# A two-helix minibinder for Arabidopsis Nudix hydrolase 17

The target is mitochondrial Nudix hydrolase 17 from Arabidopsis thaliana, possibly one domain of it: VVGCVPYRFKLSNDGKISDEVEVLVISSQKGHALMFPKGGWELDESVEEAASRECLEEAGVLGNVEHQLGKWDFLSKSRGTYYEGLMFPMLVTEQLELWPEQHVRQRIWMNVTEAREACRDWWMKEALDVLVERLSSPMNQPKEEKTMSISIETMC

The starting binder has 65 residues: PTLESFLEEMREIIQGFIDFTEDLVRRFKAGEISEEEFRRKFRHIQIYLAALLRRWRKELAKFLQ

A model of the two together, with the target as the first chain:
Amino acid sequence: VVGCVPYRFKLSNDGKISDEVEVLVISSQKGHALMFPKGGWELDESVEEAASRECLEEAGVLGNVEHQLGKWDFLSKSRGTYYEGLMFPMLVTEQLELWPEQHVRQRIWMNVTEAREACRDWWMKEALDVLVERLSSPMNQPKEEKTMSISIETMC
Amino acid sequence: PTLESFLEEMREIIQGFIDFTEDLVRRFKAGEISEEEFRRKFRHIQIYLAALLRRWRKELAKFLQ
């Protein structure tokens, strides 16, 4: 299973991009739960292409897929088997008015706190936590150490 | 989900696409949207159709088993 956490930076009241982050959650097809986009990894695509495709099909958004947030093993109650979920962040750049699953899914932009409470699945809450920590940590930039080496604790 | 219900869903989606596209062209000809905005929305329509055909091919294959 490959999934995506679509996110955007919120505009402040003066139109500038703020540090506040919103994430896009979708309803399950039955409408009883909120989640991030996810689906099967197909043979003719990379894992990043699968993450992007699921975001497009289920949430109607496009953007830049970034470094993997992690990998989770979870039990699917509907199928009775264990799955491996690979989760990717997507910085959303475009939102479509028409998308394939718009008639069976709602999409809702939420702040991080609301999204964490709303998401049903524990492993999606953990993926969101990883994203939030990654975005809250300033990138180590060797402004003062360009003569020795570039040491980077985070890459993207 | 029957073949008949699937075909009816396809018809409704196609009609919605036609209606959306006609409205977009009308607004552009009326000067209500810029050429840049029109081109952007038209590209979104192309992306939507490609994704839709991909899903319909998979769904239709289930009825041909």

The site combines nonpolar target residues (helical L56, and L96, L98, W99 and P100 in a loop) with acidic ones such as E42, E45, E94 and E97. Binder helix 2 supplies most of the starting contacts.

All structures and outcomes here come from computation, not from binding measurements. Each candidate is made from, and compared with, the best design so far. Residues are the binder's unless marked as the target's.

## The face of helix 2

Q: What does F20I+R43K+H44F, spanning both helices, do?

A: It is predicted to bind far more weakly, with no reliable pose. Originally F20 lies against target E97 and L98, while R43 and H44 make polar contacts with target E94. Phenylalanine cannot replace H44's hydrogen bond, though any of the mutations could be responsible.

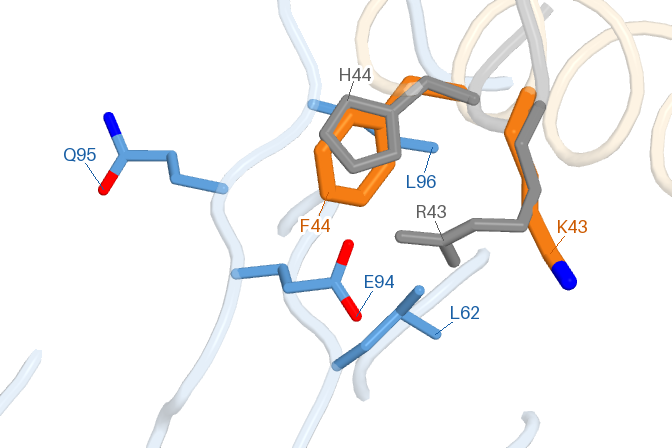
H44F+R43K, laid onto the earlier pose, near target L62, E94, Q95 and L96, with old side chains gray, new ones orange and target residues blue. Only one of the repeated predictions is pictured each time, with dashes for its possible hydrogen bonds; a bond that most other predictions lack is treated as absent in the text.

Q: How does I47A+R54H fare on helix 2?

A: Predicted binding is much weaker, and the complex cannot be modelled with confidence. I47 rests on target L56, and R54 forms salt bridges with target E42, D44 and E45. Alanine offers less nonpolar surface, and histidine is shorter and mostly neutral.

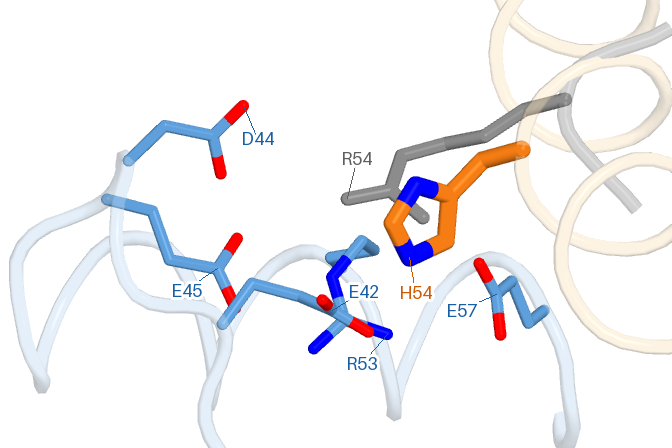
R54H with target E42, D44, E45, R53 and E57.

Q: What about H44N+R55V on the same helix?

A: This candidate is predicted to bind more tightly, and both mutations carry forward. N44 keeps histidine's hydrogen bond to target E94 and its packing on target E94 and L96. V55 trades a salt bridge with target E101 for packing on target E57 and P100. Meanwhile R40 replaces R43 as target E94's partner, and I13 reaches target H103. Neither mutation can be credited alone.

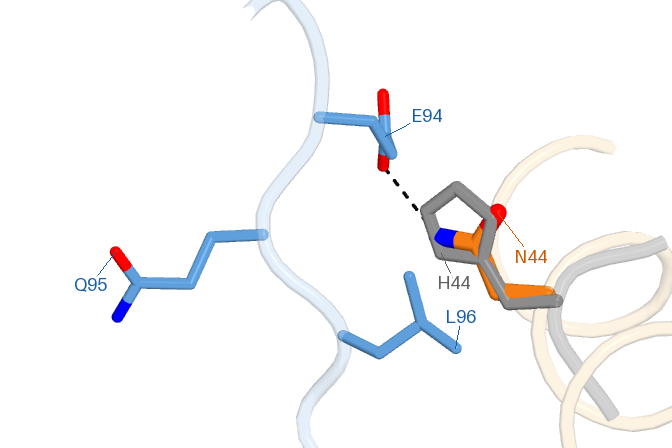
H44N with target E94, Q95 and L96.

## Helix 1 and the surrounding contacts

Q: What happens with F20H, on helix 1?

A: The binder is predicted to bind far more weakly and has no dependable pose. A smaller, polar ring may cover target E97 and L98 less well than phenylalanine in this design.

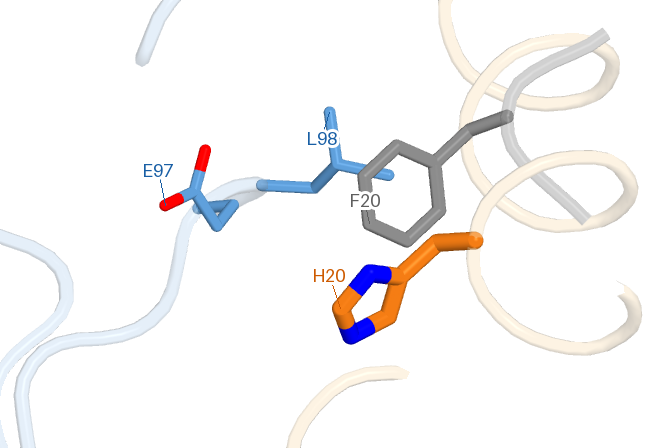
F20H with target E97 and L98.

Q: What follows from R40Y+R54E on helix 2?

A: Much weaker binding is predicted, with no trustworthy placement. The arginines had paired with target E94 (R40) and target E42 and E57 (R54). Both positive charges disappear, and glutamate at 54 would probably repel the acids around it.

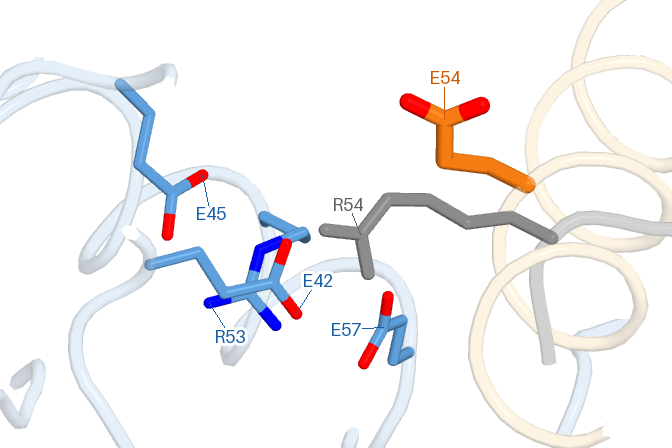
R54E with target E42, E45, R53 and E57.

Q: Does K29R, on helix 1, make a difference?

A: Predicted binding is about unchanged, so the mutation is not kept. Both side chains are positive, and neither steadily touches the target.

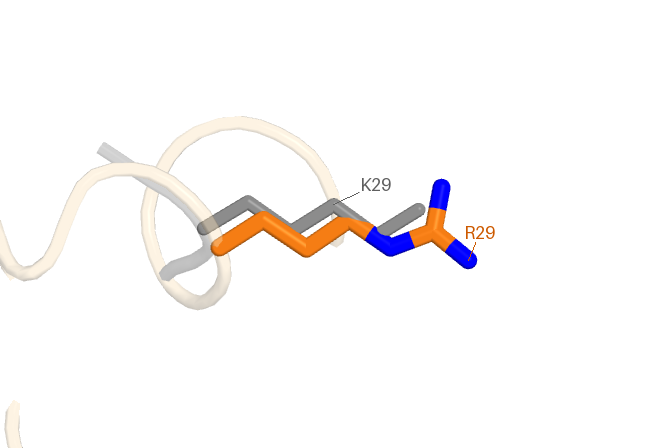
K29R, with no target residue close enough to draw.

Q: How does F20H+N44H, one mutation per helix, compare?

A: It is predicted to bind about as tightly and is not adopted. H20 retains phenylalanine's packing and adds a hydrogen bond to target E97, while H44 matches asparagine's contacts. R40 loses target E94, and V55 loses target P100. Histidine at 20 thus seems to depend on its context, for reasons the contacts leave unclear.

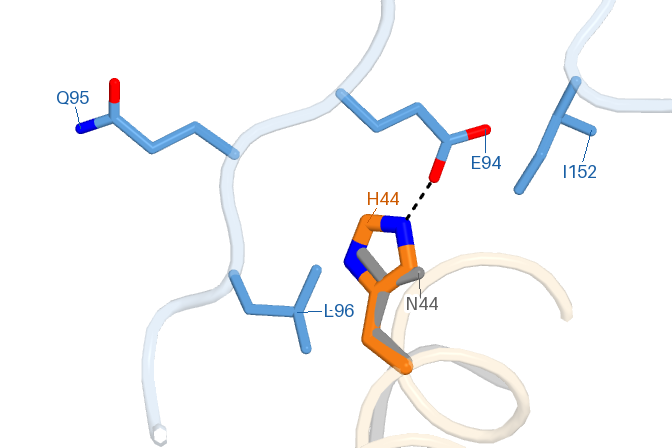
N44H with target E94, Q95, L96 and I152.

Q: What is the effect of K41E+Y48M+A51I on helix 2?

A: The candidate is predicted to bind much more weakly, and its pose is uncertain. K41E reverses the charge paired with target E97. Y48M removes the ring lying on target L98, W99 and P100, and A51I may crowd target L56 and P100, where alanine sat.

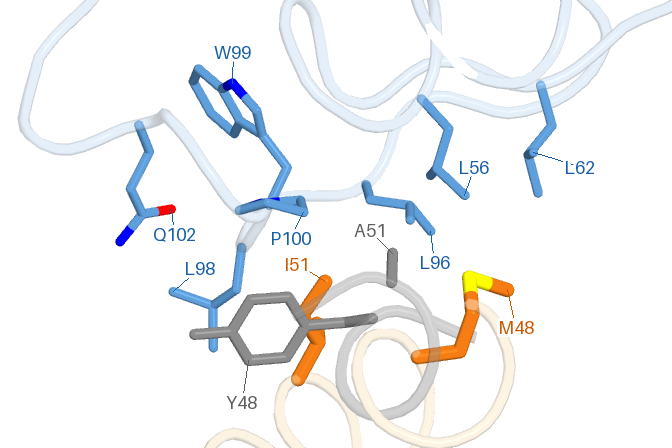
Y48M+A51I with target L56, L62, L96, L98, W99, P100 and Q102.

Q: What do the helix 1 tryptophans of I13W+F20W do?

A: Binding is predicted to be far weaker, with no convincing pose. I13 had touched target H103, and F20 target E97 and L98. One or both larger rings may not fit beside this loop.

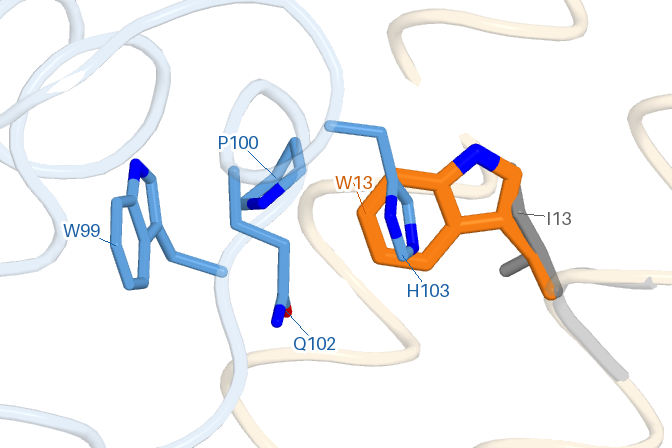
I13W, laid onto the earlier pose, with target W99, P100, Q102 and H103.

Q: And G16E, also on helix 1?

A: Tighter binding is predicted, and this becomes the best design so far. Glycine made no steady contact, whereas glutamate hydrogen-bonds to target H103. That bond probably helps, as may glutamate's greater tendency to form a helix.

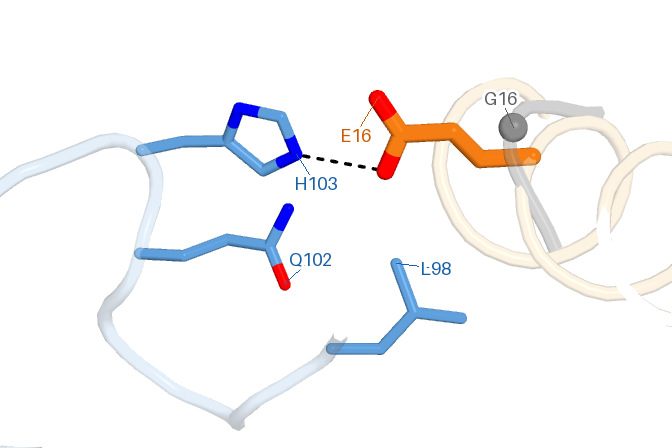
G16E with target L98, Q102 and H103.

## The nonpolar patch and its charged rim

Q: Where does E16L+L52E+K58R, across both helices, leave the design?

A: It is predicted to bind more weakly. L16 loses the hydrogen bond to target H103, a plausible cause. E52 packs against target P100, which leucine only grazed, and R58 keeps lysine's salt bridges to target E42 and E57. Elsewhere, R57 pairs with target D44, and R40 stops packing on target E94.

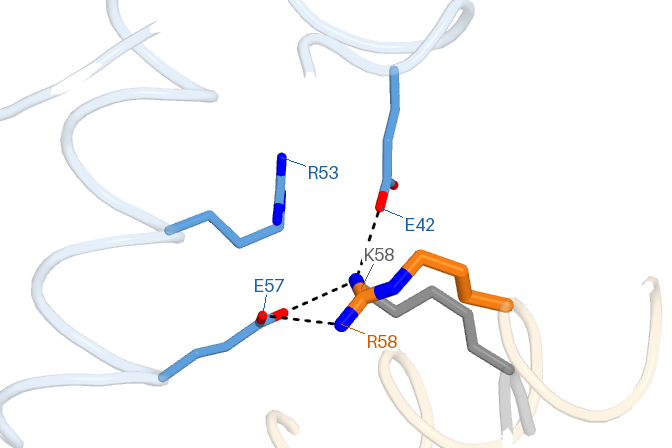
K58R with target E42, R53 and E57.

Q: What does Y48L do in the middle of helix 2?

A: On its own, it makes predicted binding far weaker. Leucine still touches target L98, W99 and P100, but A51 loses target P100. Tyrosine's broad ring probably fits this surface better, even though both side chains reach the same residues.

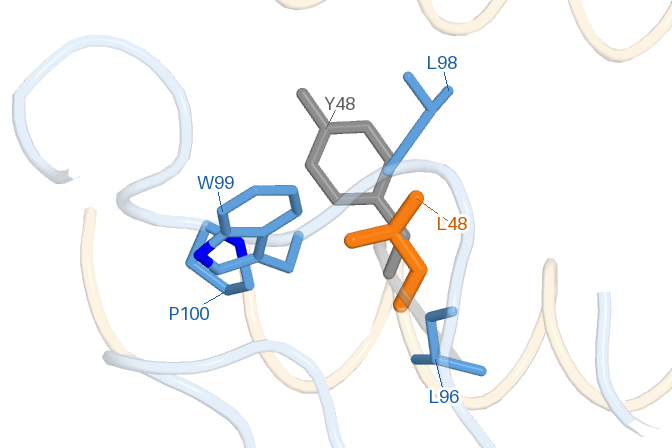
Y48L with target L96, L98, W99 and P100.

Q: How does helix 1 respond to E16G+F20D+E22Q?

A: This candidate is predicted to bind much more weakly. Position 16 loses target H103, D20 gives up target E97 and L98, and position 22 remains out of contact. Aspartate is probably ill suited to a leucine and another acid. Helix 2 also changes partners: R40 and N44 shift their polar contacts from target E94 to E97, while R43 picks up target E94.

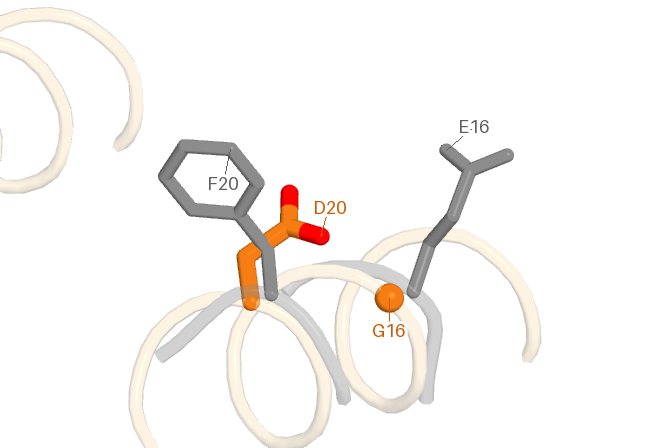
E16G+F20D, with the old binder laid onto the new pose and no target residue close enough to draw.

Q: What comes of E16R+Y48F+A51V, on both helices?

A: Far weaker binding is predicted. R16 touches target H103 without glutamate's hydrogen bond, although E9 gains one there. F48 and V51 keep their predecessors' packing partners, and K58 loses target E57. The missing tyrosine hydroxyl or valine's extra bulk could matter, but the contacts do not settle the cause.

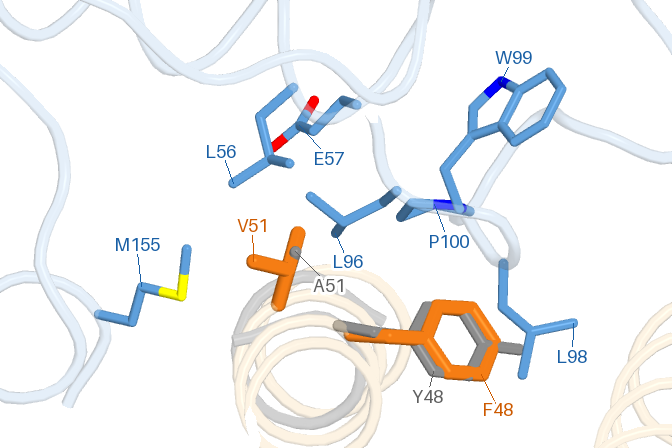
Y48F+A51V with target L56, E57, L96, L98, W99, P100 and M155.

Q: How does I47T+R54Y perform on helix 2?

A: It is predicted to bind far more weakly, without a credible pose. Threonine brings a polar group where isoleucine met target L56 and L62. Tyrosine cannot supply R54's salt bridges to target E42, D44 and E45.

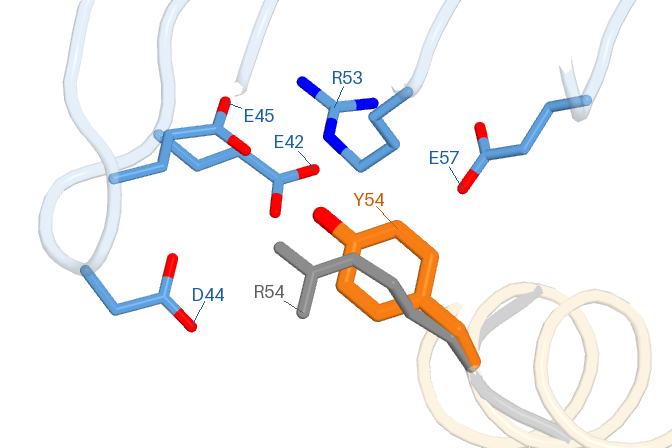
R54Y, laid onto the earlier pose, with target E42, D44, E45, R53 and E57.

Q: What about the neighboring mutations R54H+V55R?

A: Predicted binding is weaker. H54 touches and hydrogen-bonds to target E42 in place of arginine's salt bridges. R55 swaps valine's packing for salt bridges with target E57 and E101, while K58 loses target E57 and packs on target E42. A positive charge at 55 apparently does not stand in for one at 54.

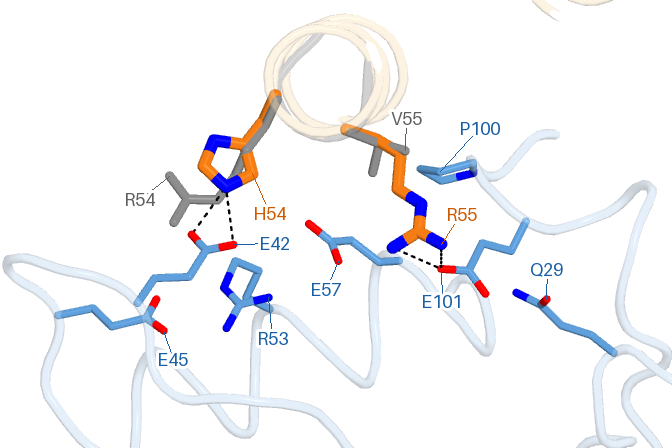
R54H+V55R with target Q29, E42, E45, R53, E57, P100 and E101.

Q: What results from E16K+K58H, one on each helix?

A: The binder is predicted to bind much more weakly, and no firm pose emerges. Lysine cannot accept a hydrogen bond from target H103 as glutamate can. Mostly neutral histidine is unlikely to sustain K58's salt bridges with target E42 and E57.

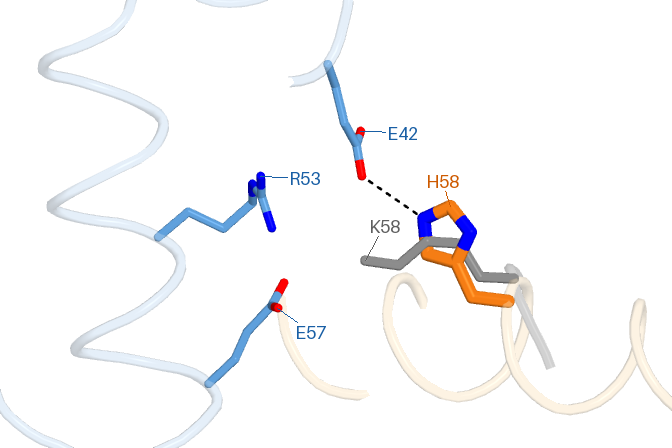
K58H with target E42, R53 and E57.

## Helix 2 along the target's loop

Q: What does P1Q+F38Y+I45L do at the N-terminus and on helix 2?

A: It is predicted to bind more tightly, and all three mutations are kept. L45 reaches target L98, which isoleucine did not steadily touch. Positions 1 and 38 stay out of contact. The added nonpolar packing is a plausible explanation, though I45L is not tested alone.

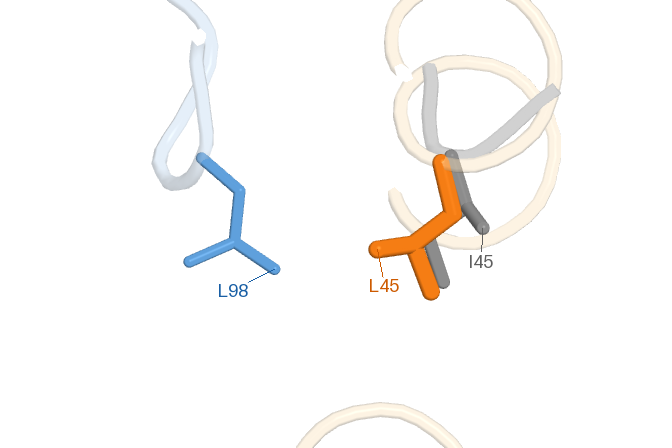
I45L with target L98.

Q: How does K41R+V55P fare on helix 2?

A: Far weaker binding is predicted. R41 loses lysine's salt bridge to target E97 despite keeping the charge, and P55 loses valine's contact with target E57. L52 gains target P100, but E16 loses target L98 and H103, and F20 loses target E97. Proline may distort the helix and shift the whole interface.

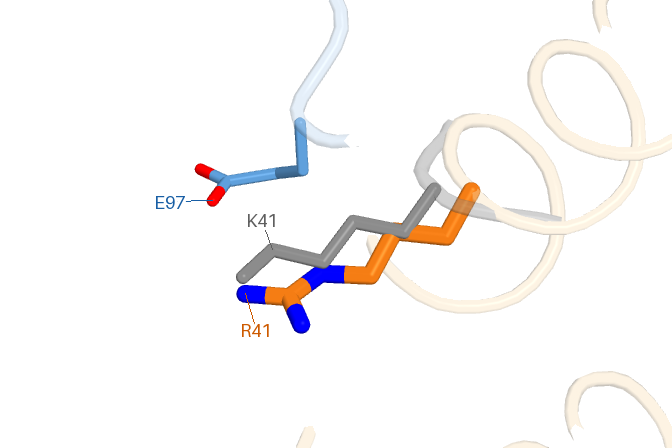
K41R with target E97.

## The interface as a whole

The best design overall carries P1Q+G16E+F38Y+H44N+I45L+R55V. It has a confidently modelled interface and is predicted to bind far more tightly than the start.

Its sequence is: QTLESFLEEMREIIQEFIDFTEDLVRRFKAGEISEEEYRRKFRNLQIYLAALLRVWRKELAKFLQ

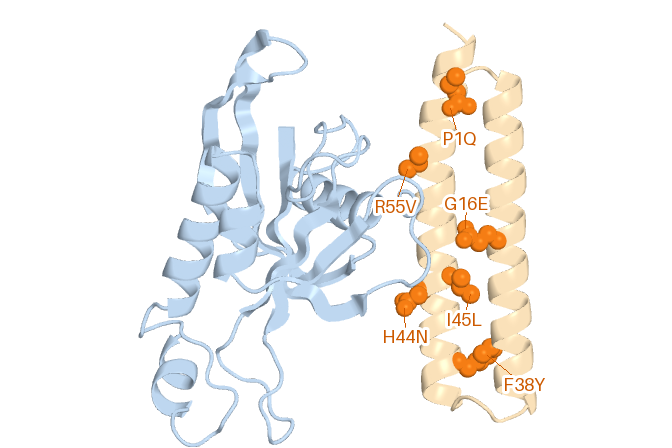
The whole final complex, with the target pale blue, the binder pale orange and side chains that differ from the start as orange spheres.

The predictions favor a nonpolar center: Y48's ring on target L98, W99 and P100, F20 and L45 against target L98, I47 on target L56 and L62, and a small A51 beside target L56 and P100. Histidine is tolerated at 20 only alongside H44.

Around that center, they favor positive side chains facing target acids: R40 at E94, K41 at E97, R54 at E42 and E45, and K58 at E42. N44 hydrogen-bonds to target E94, E16 does so to target Q102 and H103, and V55 packs on target E57.

The clearest things to avoid are leucine at 48 and, with N44 present, histidine at 20. Evidence from combined mutations also argues against removing the rim's positive charges, replacing E16, shrinking I47, enlarging A51, adding tryptophans at 13 and 20, or putting proline into helix 2.